A binder at this site has to cover nonpolar side chains on neighboring helices while accommodating the carboxylates and backbone groups around them, which are costly to take out of water without a new partner. The target is a TNase-like domain-containing protein from Alphaproteobacteria.

Target sequence: MSLFTYRARLSETSKTHPIYDADTVRLVADLGFGLLSELGPCRLYGIDAPEMRGADRPAGIAARDFLRALIAPGQWFTIRTFRDEKGKYGRYLCEIILADGTNVNELLVESGHAVTREY

Starting minibinder, 65 residues: MDTYIVEILKNQLNKAEGKILNIGEKLEGYFFERIKDKAKHYVIKRKDMQTPTIVKDEDVKVIKQ

Here is the predicted structure of the unmutated complex.
């Protein structure tokens, strides 16, 4: 169950694309009152995408490109964050909900680009 | 997956943008297939929209890949 909900968009503070792979994205959250918070790399909760290296790389690139097609720079969406705020890798866990209600984490699984992560 | 140019066959409302993809528009679409029922879709981008429009295969025709 998520703990918090924020309006967010892709981070644009680096020259590298904020979507490196299909389960990690760099985000900025709107905290209200004109305050924006760079969250750094955020892990898409509950899913695993193919690795960007090794034998799985073609599938990883396809999943990454699909995610990049869903989310554009400047697009605002909703994120729901989860308890493991900065996990063992210093990343927040989140779900991304597009303005039309599409749950990006779920769509990645439904489209075959990711699988459900077991904990 | 693969990117295609598709022609819109039925008006598609993007509620988030308050805009419509009109019949006859030729737009870039990113193909995907839902694994549950094999339903084919395209993620459609248009320059004036930030939120993409997801459309069904039956509502478009592919013009080129």
């Amino acid at each position: 169950m998520s703990l918090f909900t924020y309006r967010a968009r892709l981070s644009e503070t680096s020259k590298t694309h904020p979507i490196y792979d299909a389960d990690t994205v760099r985000l900025v959250a709107d905290l209200g009152f004109g305050l924006l918070s760079e969250l750094g790399p955020c892990r898409l909760y509950g899913i695993d995408a193919p690795e960007m290296r090794g034998a799985d790389r073609p599938a990883g690139i396809a999943a990454r490109d699909f995610l990049r097609a869903l989310i554009a720079p400047g697009q605002w969406f909703t994120i729901r964050t989860f308890r493991d705020e900065k996990g063992k890798y210093g990343r927040y866990l989140c779900e991304i909900i597009l303005a039309d209600g599409t749950n990006v984490n779920e769509l990645l699984v439904e489209s075959g680009h990711a699988v459900t992560r077991e904990y | 997956m693969d990117t295609y140019i598709v022609e819109i066959l039925k008006n598609q409302l993007n509620k988030a943008e308050g805009k419509i993809l009109n019949i006859g528009e030729k737009l870039e679409g990113y193909f995907f297939e839902r694994i549950k029922d094999k339903a084919k879709h395209y993620v459609i981008k248009r320059k004036d929209m930030q939120t993409p429009t997801i459309v069904k295969d039956e509502d478009v025709k592919v013009i080129k890949q």

All structures and effects on binding described here come from a prediction model, not from laboratory measurement.

At the start, binder strand residues Tyr30, Phe32 and Val43, with loop residue Pro52, cover the target's Phe66, Leu70 and Leu107. Binder Arg34 and Ile35 meet target Glu110. All changes are made in the binder, each trial starting from the best version so far, the working design.

## Trial 1: Arg34

Arginine 34 to aspartate reverses the charge of a strand residue that forms a salt bridge with target Glu110. Relative to the working design, the variant is predicted to bind worse. Asp34 sits near Glu110, so repulsion likely replaces attraction.

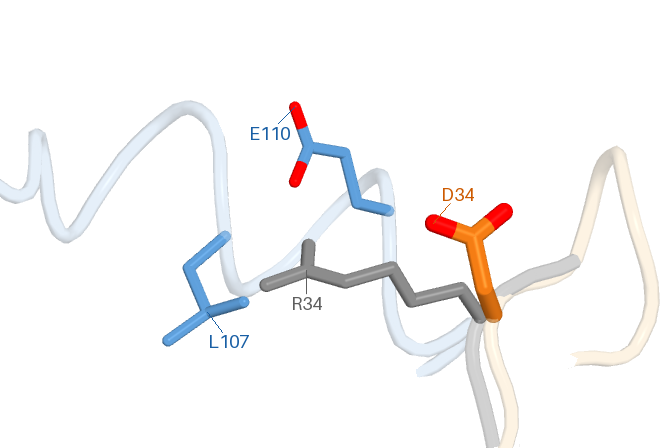
Arginine 34 to aspartate, with the old side chain gray, the new one orange, and target Leu107 and Glu110 blue. The close-ups each come from a single predicted structure, whose polar contacts are dashed; the description keeps to bonds found in a majority of the models.

## Trial 2: Glu33, Arg34, Pro52

The changes are glutamate 33 to methionine, arginine 34 to alanine and proline 52 to valine. Strand residue Glu33 grazes target Glu110 and Ser111, Arg34 pairs with Glu110, and Pro52 rests on target Leu70. The modelled interaction suffers greatly. No reliable placement emerges, and the three effects cannot be separated.

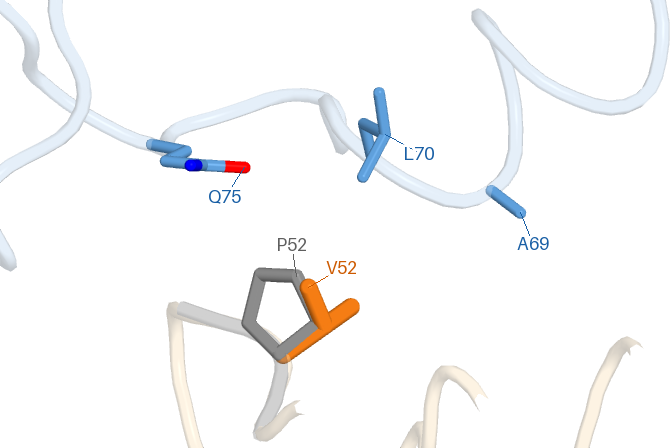
Proline 52 to valine, overlaid on the earlier pose, with target Ala69, Leu70 and Gln75.

## Trial 3: Val43, Pro52

Valine 43 to isoleucine and proline 52 to alanine alter two residues lying against target Leu70. For predicted binding, the pair is detrimental. The binder's position becomes uncertain, so no new contacts can be read.

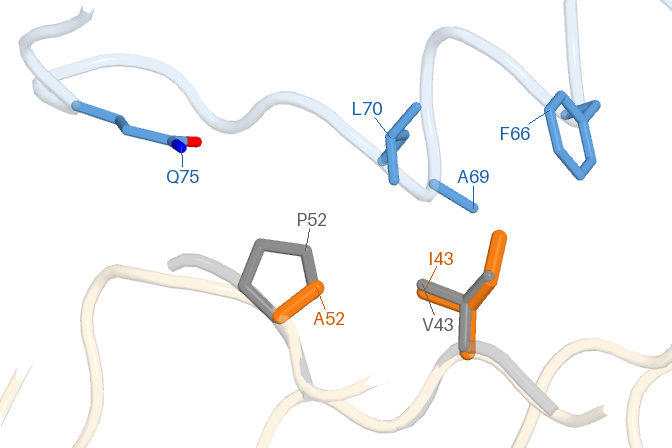
Valine 43 to isoleucine and proline 52 to alanine, with target Phe66, Ala69, Leu70 and Gln75.

## Trial 4: Pro52

Proline 52 to alanine, now alone, removes the ring touching target Leu70. The computed association is strongly disfavored, with no dependable pose. Proline restricts the backbone, so its loss may loosen the loop. The smaller setback in trial 3 tentatively suggests that Ile43 partly compensates.

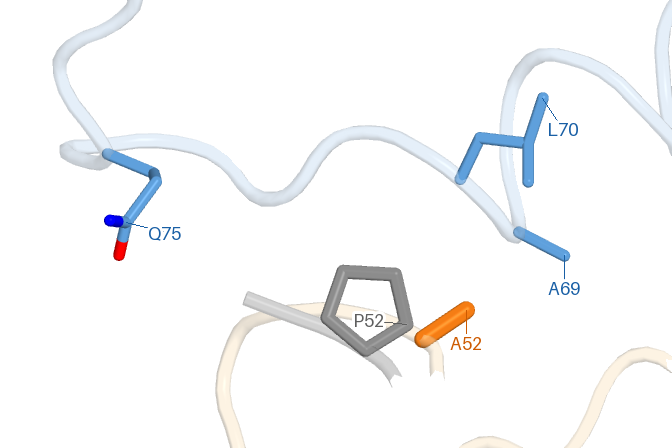
Proline 52 to alanine, with target Ala69, Leu70 and Gln75.

## Trial 5: Pro52

Proline 52 to tyrosine brings an aromatic ring to the same contact with target Leu70. The variant is predicted to bind far worse than the working design. Its contacts are unresolved, but extra surface apparently cannot replace proline's shape.

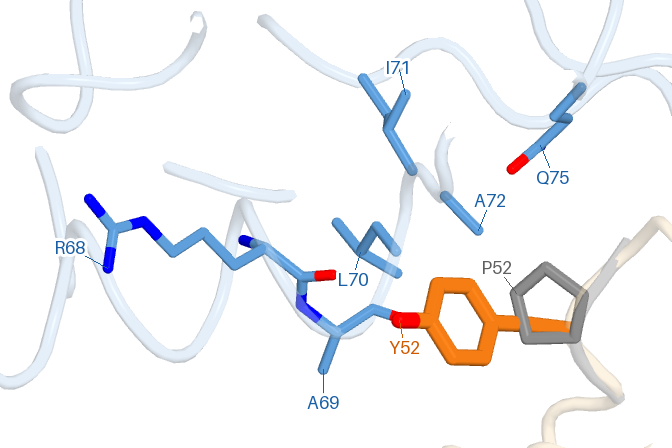
Proline 52 to tyrosine, overlaid on the earlier pose, with target Arg68 through Ala72 and Gln75.

## Trial 6: Glu33, Ile35, Pro52

This trial combines glutamate 33 to lysine, isoleucine 35 to threonine and proline 52 to lysine. Loop residue Ile35 lies against target Glu110, their backbones hydrogen bonded; Glu33 skims that region, and Pro52 meets target Leu70. The predicted interaction suffers severely. Without a trustworthy pose, no single cause can be identified.

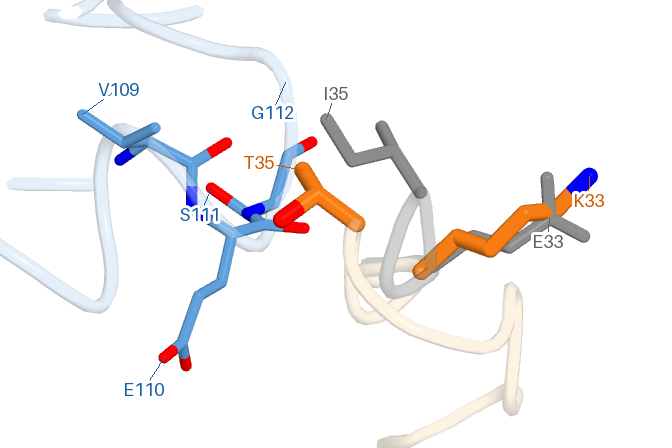
Isoleucine 35 to threonine and glutamate 33 to lysine, overlaid on the earlier pose, with target Val109 through Gly112.

## Trial 7: Glu28

Glutamate 28 to threonine changes a strand residue with no lasting target contact. For predicted binding it is beneficial, and it enters the working design. Thr28 makes no steady contact either, so contacts do not explain the gain. Threonine's preference for strands may stabilize the binder.

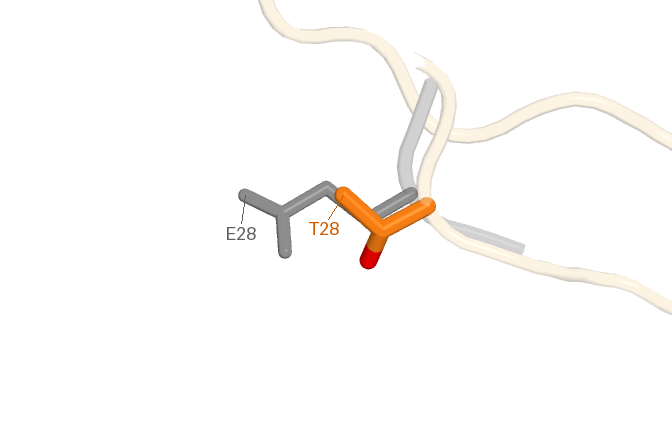
Glutamate 28 to threonine, with no target residue near enough to draw.

## Trial 8: Ala16, Tyr30, Thr51

The changes are alanine 16 to tyrosine, tyrosine 30 to phenylalanine and threonine 51 to lysine. In the binder's loops, Ala16 touches target Ala99, while Thr51 brushes target Gln75 and Ala99. Tyr30 covers target Asp65, Phe66 and Ala69. The modelled association is heavily disfavored, and the docking is uncertain. Crowding near Ala99 is one possible cause, the lost Tyr30 hydroxyl another.

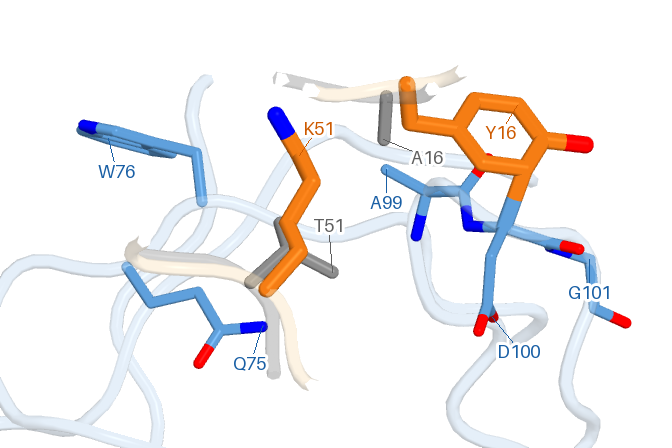
Alanine 16 to tyrosine and threonine 51 to lysine, with target Gln75, Trp76, Ala99 and Asp100.

## Trial 9: Ile35

Isoleucine 35 to lysine puts a charge on a residue touching target Glu110, Ser111 and Gly112. Relative to the working design, expected binding is far worse. Lys35 keeps the backbone hydrogen bond but leaves Ser111. Binder Arg34 loses its salt bridge, and Tyr30 stops packing against target Asp65 and Phe66. These losses seem to outweigh new contacts from binder Met1, Val43 and Pro52 to target Asp65, Phe66 and Leu98, respectively.

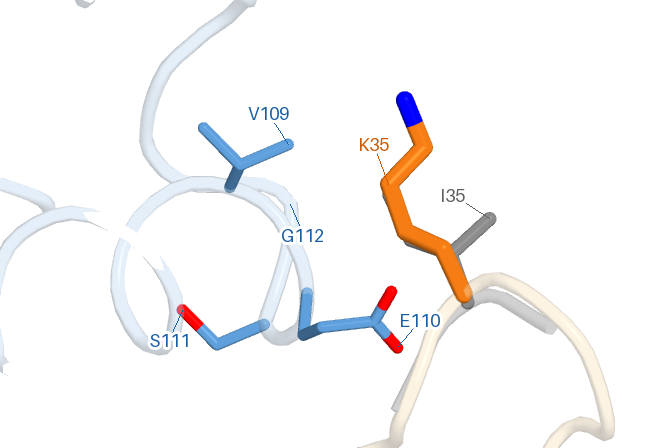
Isoleucine 35 to lysine, with target Val109 through Gly112.

## Trial 10: Ala16

Alanine 16 to valine enlarges the side chain facing target Ala99. The computed interaction suffers badly. No settled pose shows why, though a branched side chain may not fit here.

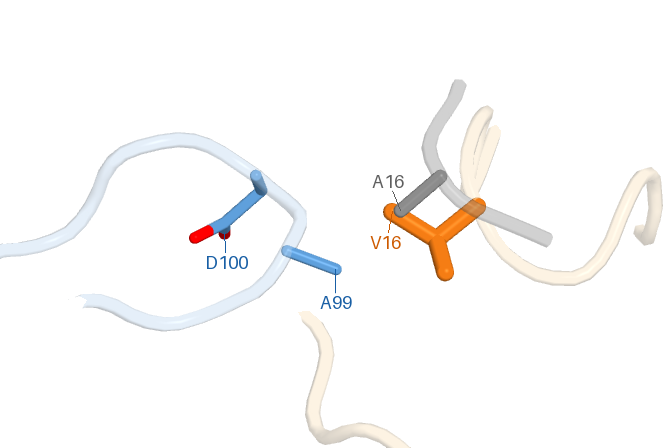
Alanine 16 to valine, with target Ala99 and Asp100.

## Trial 11: Val43

Valine 43 to alanine trims two methyl groups from a contact with target Leu70. For predicted binding, this is highly detrimental. The binder cannot be placed reliably, plausibly because it loses nonpolar packing.

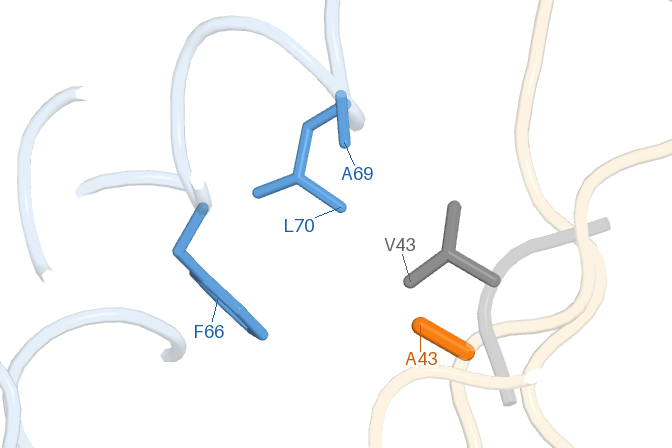
Valine 43 to alanine, with target Phe66, Ala69 and Leu70.

## Trial 12: Pro52

Proline 52 to arginine swaps the compact ring on target Leu70 for a long, charged chain. The predicted association is strongly disfavored and its geometry unclear. Loss of loop rigidity again fits.

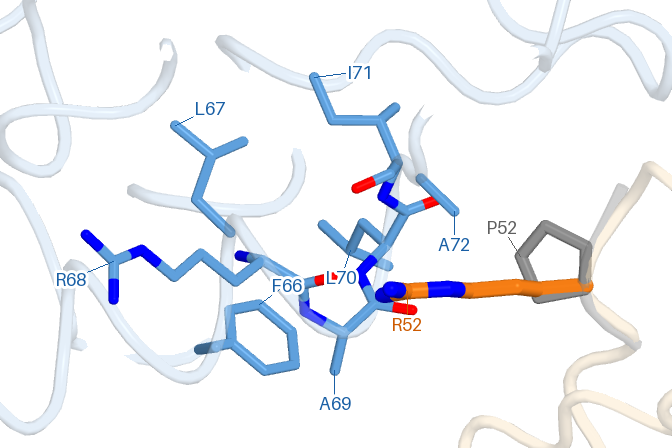
Proline 52 to arginine, overlaid on the earlier pose, with target Phe66 through Ala72.

## Trial 13: Ile35, Lys45

Isoleucine 35 to lysine, beside target Glu110, comes with lysine 45 to arginine. Loop residue Lys45 touches target Ala69 and hydrogen bonds to the target backbone at Arg68 and Ala69. The variant is predicted to bind better, and both changes join the working design.

Arg45 bonds to the backbone of target Ala69 and Leu70, and also to target Gln75. Lys35 makes the same contacts as in trial 9, while Pro52 eases off Leu70. Only Arg45 distinguishes this variant from that one, so it makes the difference in this pairing, probably because its guanidinium group can reach several acceptors at once.

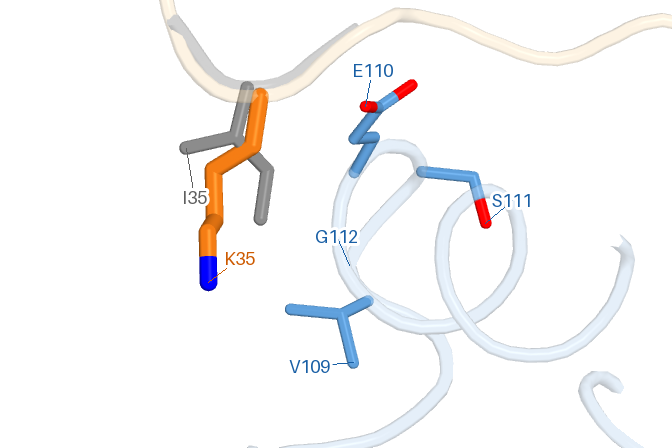
Isoleucine 35 to lysine, with target Val109, Glu110, Ser111 and Gly112.

## Trial 14: Pro52

Proline 52 to leucine replaces a residue that now only skims target Ala69, Leu70, Gln75, Leu98 and Asp100. The modelled interaction suffers greatly, leaving no credible pose. Such sensitivity despite light contact suggests that proline matters mainly for loop shape.

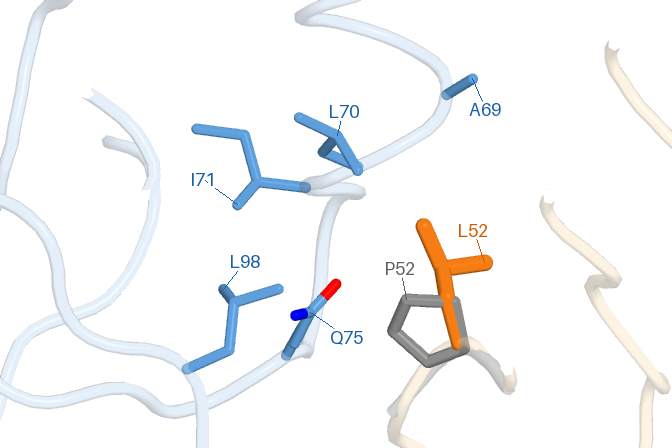
Proline 52 to leucine, overlaid on the earlier pose, with target Ala69, Leu70, Gln75 and Leu98.

## Trial 15: Arg34, Lys35, Pro52

Arginine 34 to glutamine, lysine 35 to arginine and proline 52 to serine alter two partners of target Glu110 and the ring near target Leu70. For computed binding, the set is very detrimental. The contacts cannot be resolved; losing proline could suffice, but this trial does not isolate it.

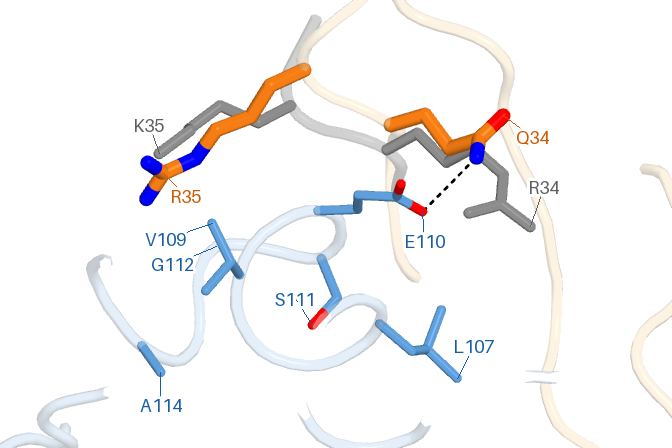
Lysine 35 to arginine and arginine 34 to glutamine, with target Leu107 and Val109 through Gly112.

## Trial 16: Glu17, Tyr30, Thr51

The changes are glutamate 17 to aspartate, tyrosine 30 to valine and threonine 51 to aspartate. Loop residue Glu17 has no steady target partner, and Thr51 grazes target Gln75 and Ala99. Tyr30 covers target Asp65, Phe66 and Ala69 and hydrogen bonds to the Phe66 backbone. The predicted association is favored over the working design, and all three changes are kept.

Val30 touches only Phe66, Asp51 settles against Gln75, and Asp17 stays unengaged. Binder Met1 reaches Asp65, and the backbones of binder Lys35 and Lys36 gain hydrogen bonds to target Glu110. The Ala16 contact and Arg34 salt bridge disappear. The binder may be reseating to engage Glu110 through its backbone, but no single change can be credited.

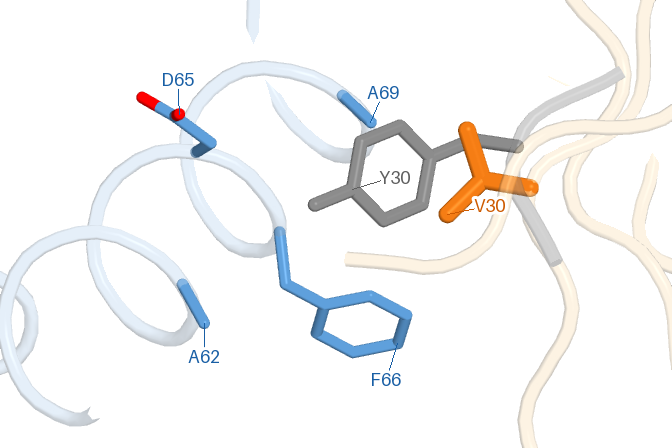
Tyrosine 30 to valine, with target Ala62, Asp65, Phe66 and Ala69.

## Trial 17: Glu33, Val43

Glutamate 33 to glutamine accompanies valine 43 to alanine. Glu33 brushes target Glu110 and Ser111, while Val43 now lies against target Phe66, Ala69 and Leu70. Relative to the working design, predicted binding is worse. Gln33 keeps the same faint contacts, but Ala43 only just reaches Leu70. Lost packing is the likely cause, consistent with trial 11.

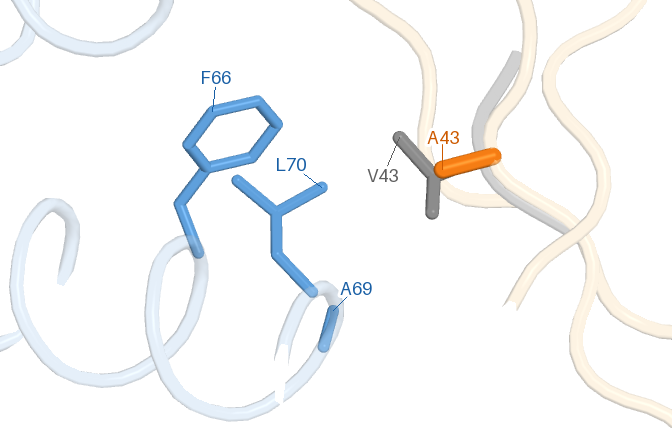
Valine 43 to alanine, beside target Phe66, Ala69 and Leu70.

## The resulting design

The best design comes from trial 16, with a confidently modelled interface and far better predicted binding than the start. Its new residues are Asp17, Thr28, Val30, Lys35, Arg45 and Asp51.

Final sequence: MDTYIVEILKNQLNKADGKILNIGEKLTGVFFERKKDKAKHYVIRRKDMQDPTIVKDEDVKVIKQ

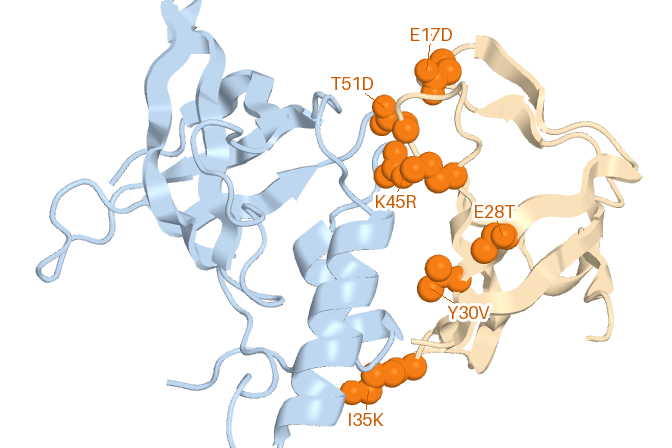
The whole final complex, with the target pale blue, the binder pale orange and side chains that differ from the start as orange spheres.

## What this target wants

The predictions favor a nonpolar center: binder Val30 on target Phe66, binder Phe32 across target Phe66, Leu107 and Ser111, and binder Val43 on target Phe66, Ala69 and Leu70. Phe32 is never varied, so its role is inferred from contacts alone.

At the edges, they favor hydrogen bonds. Binder Arg45 engages the target's helix backbone and Gln75, while the binder backbone at Lys35 and Lys36 holds target Glu110. Away from the interface, threonine is preferred to glutamate at binder position 28.

They also favor keeping binder Pro52, since every variant lacking it fares worse. They argue against alanine at binder position 43 and, in the backgrounds tried, valine at 16, lysine at 35 without Arg45, and aspartate at 34, where it faces the target's own negative charge.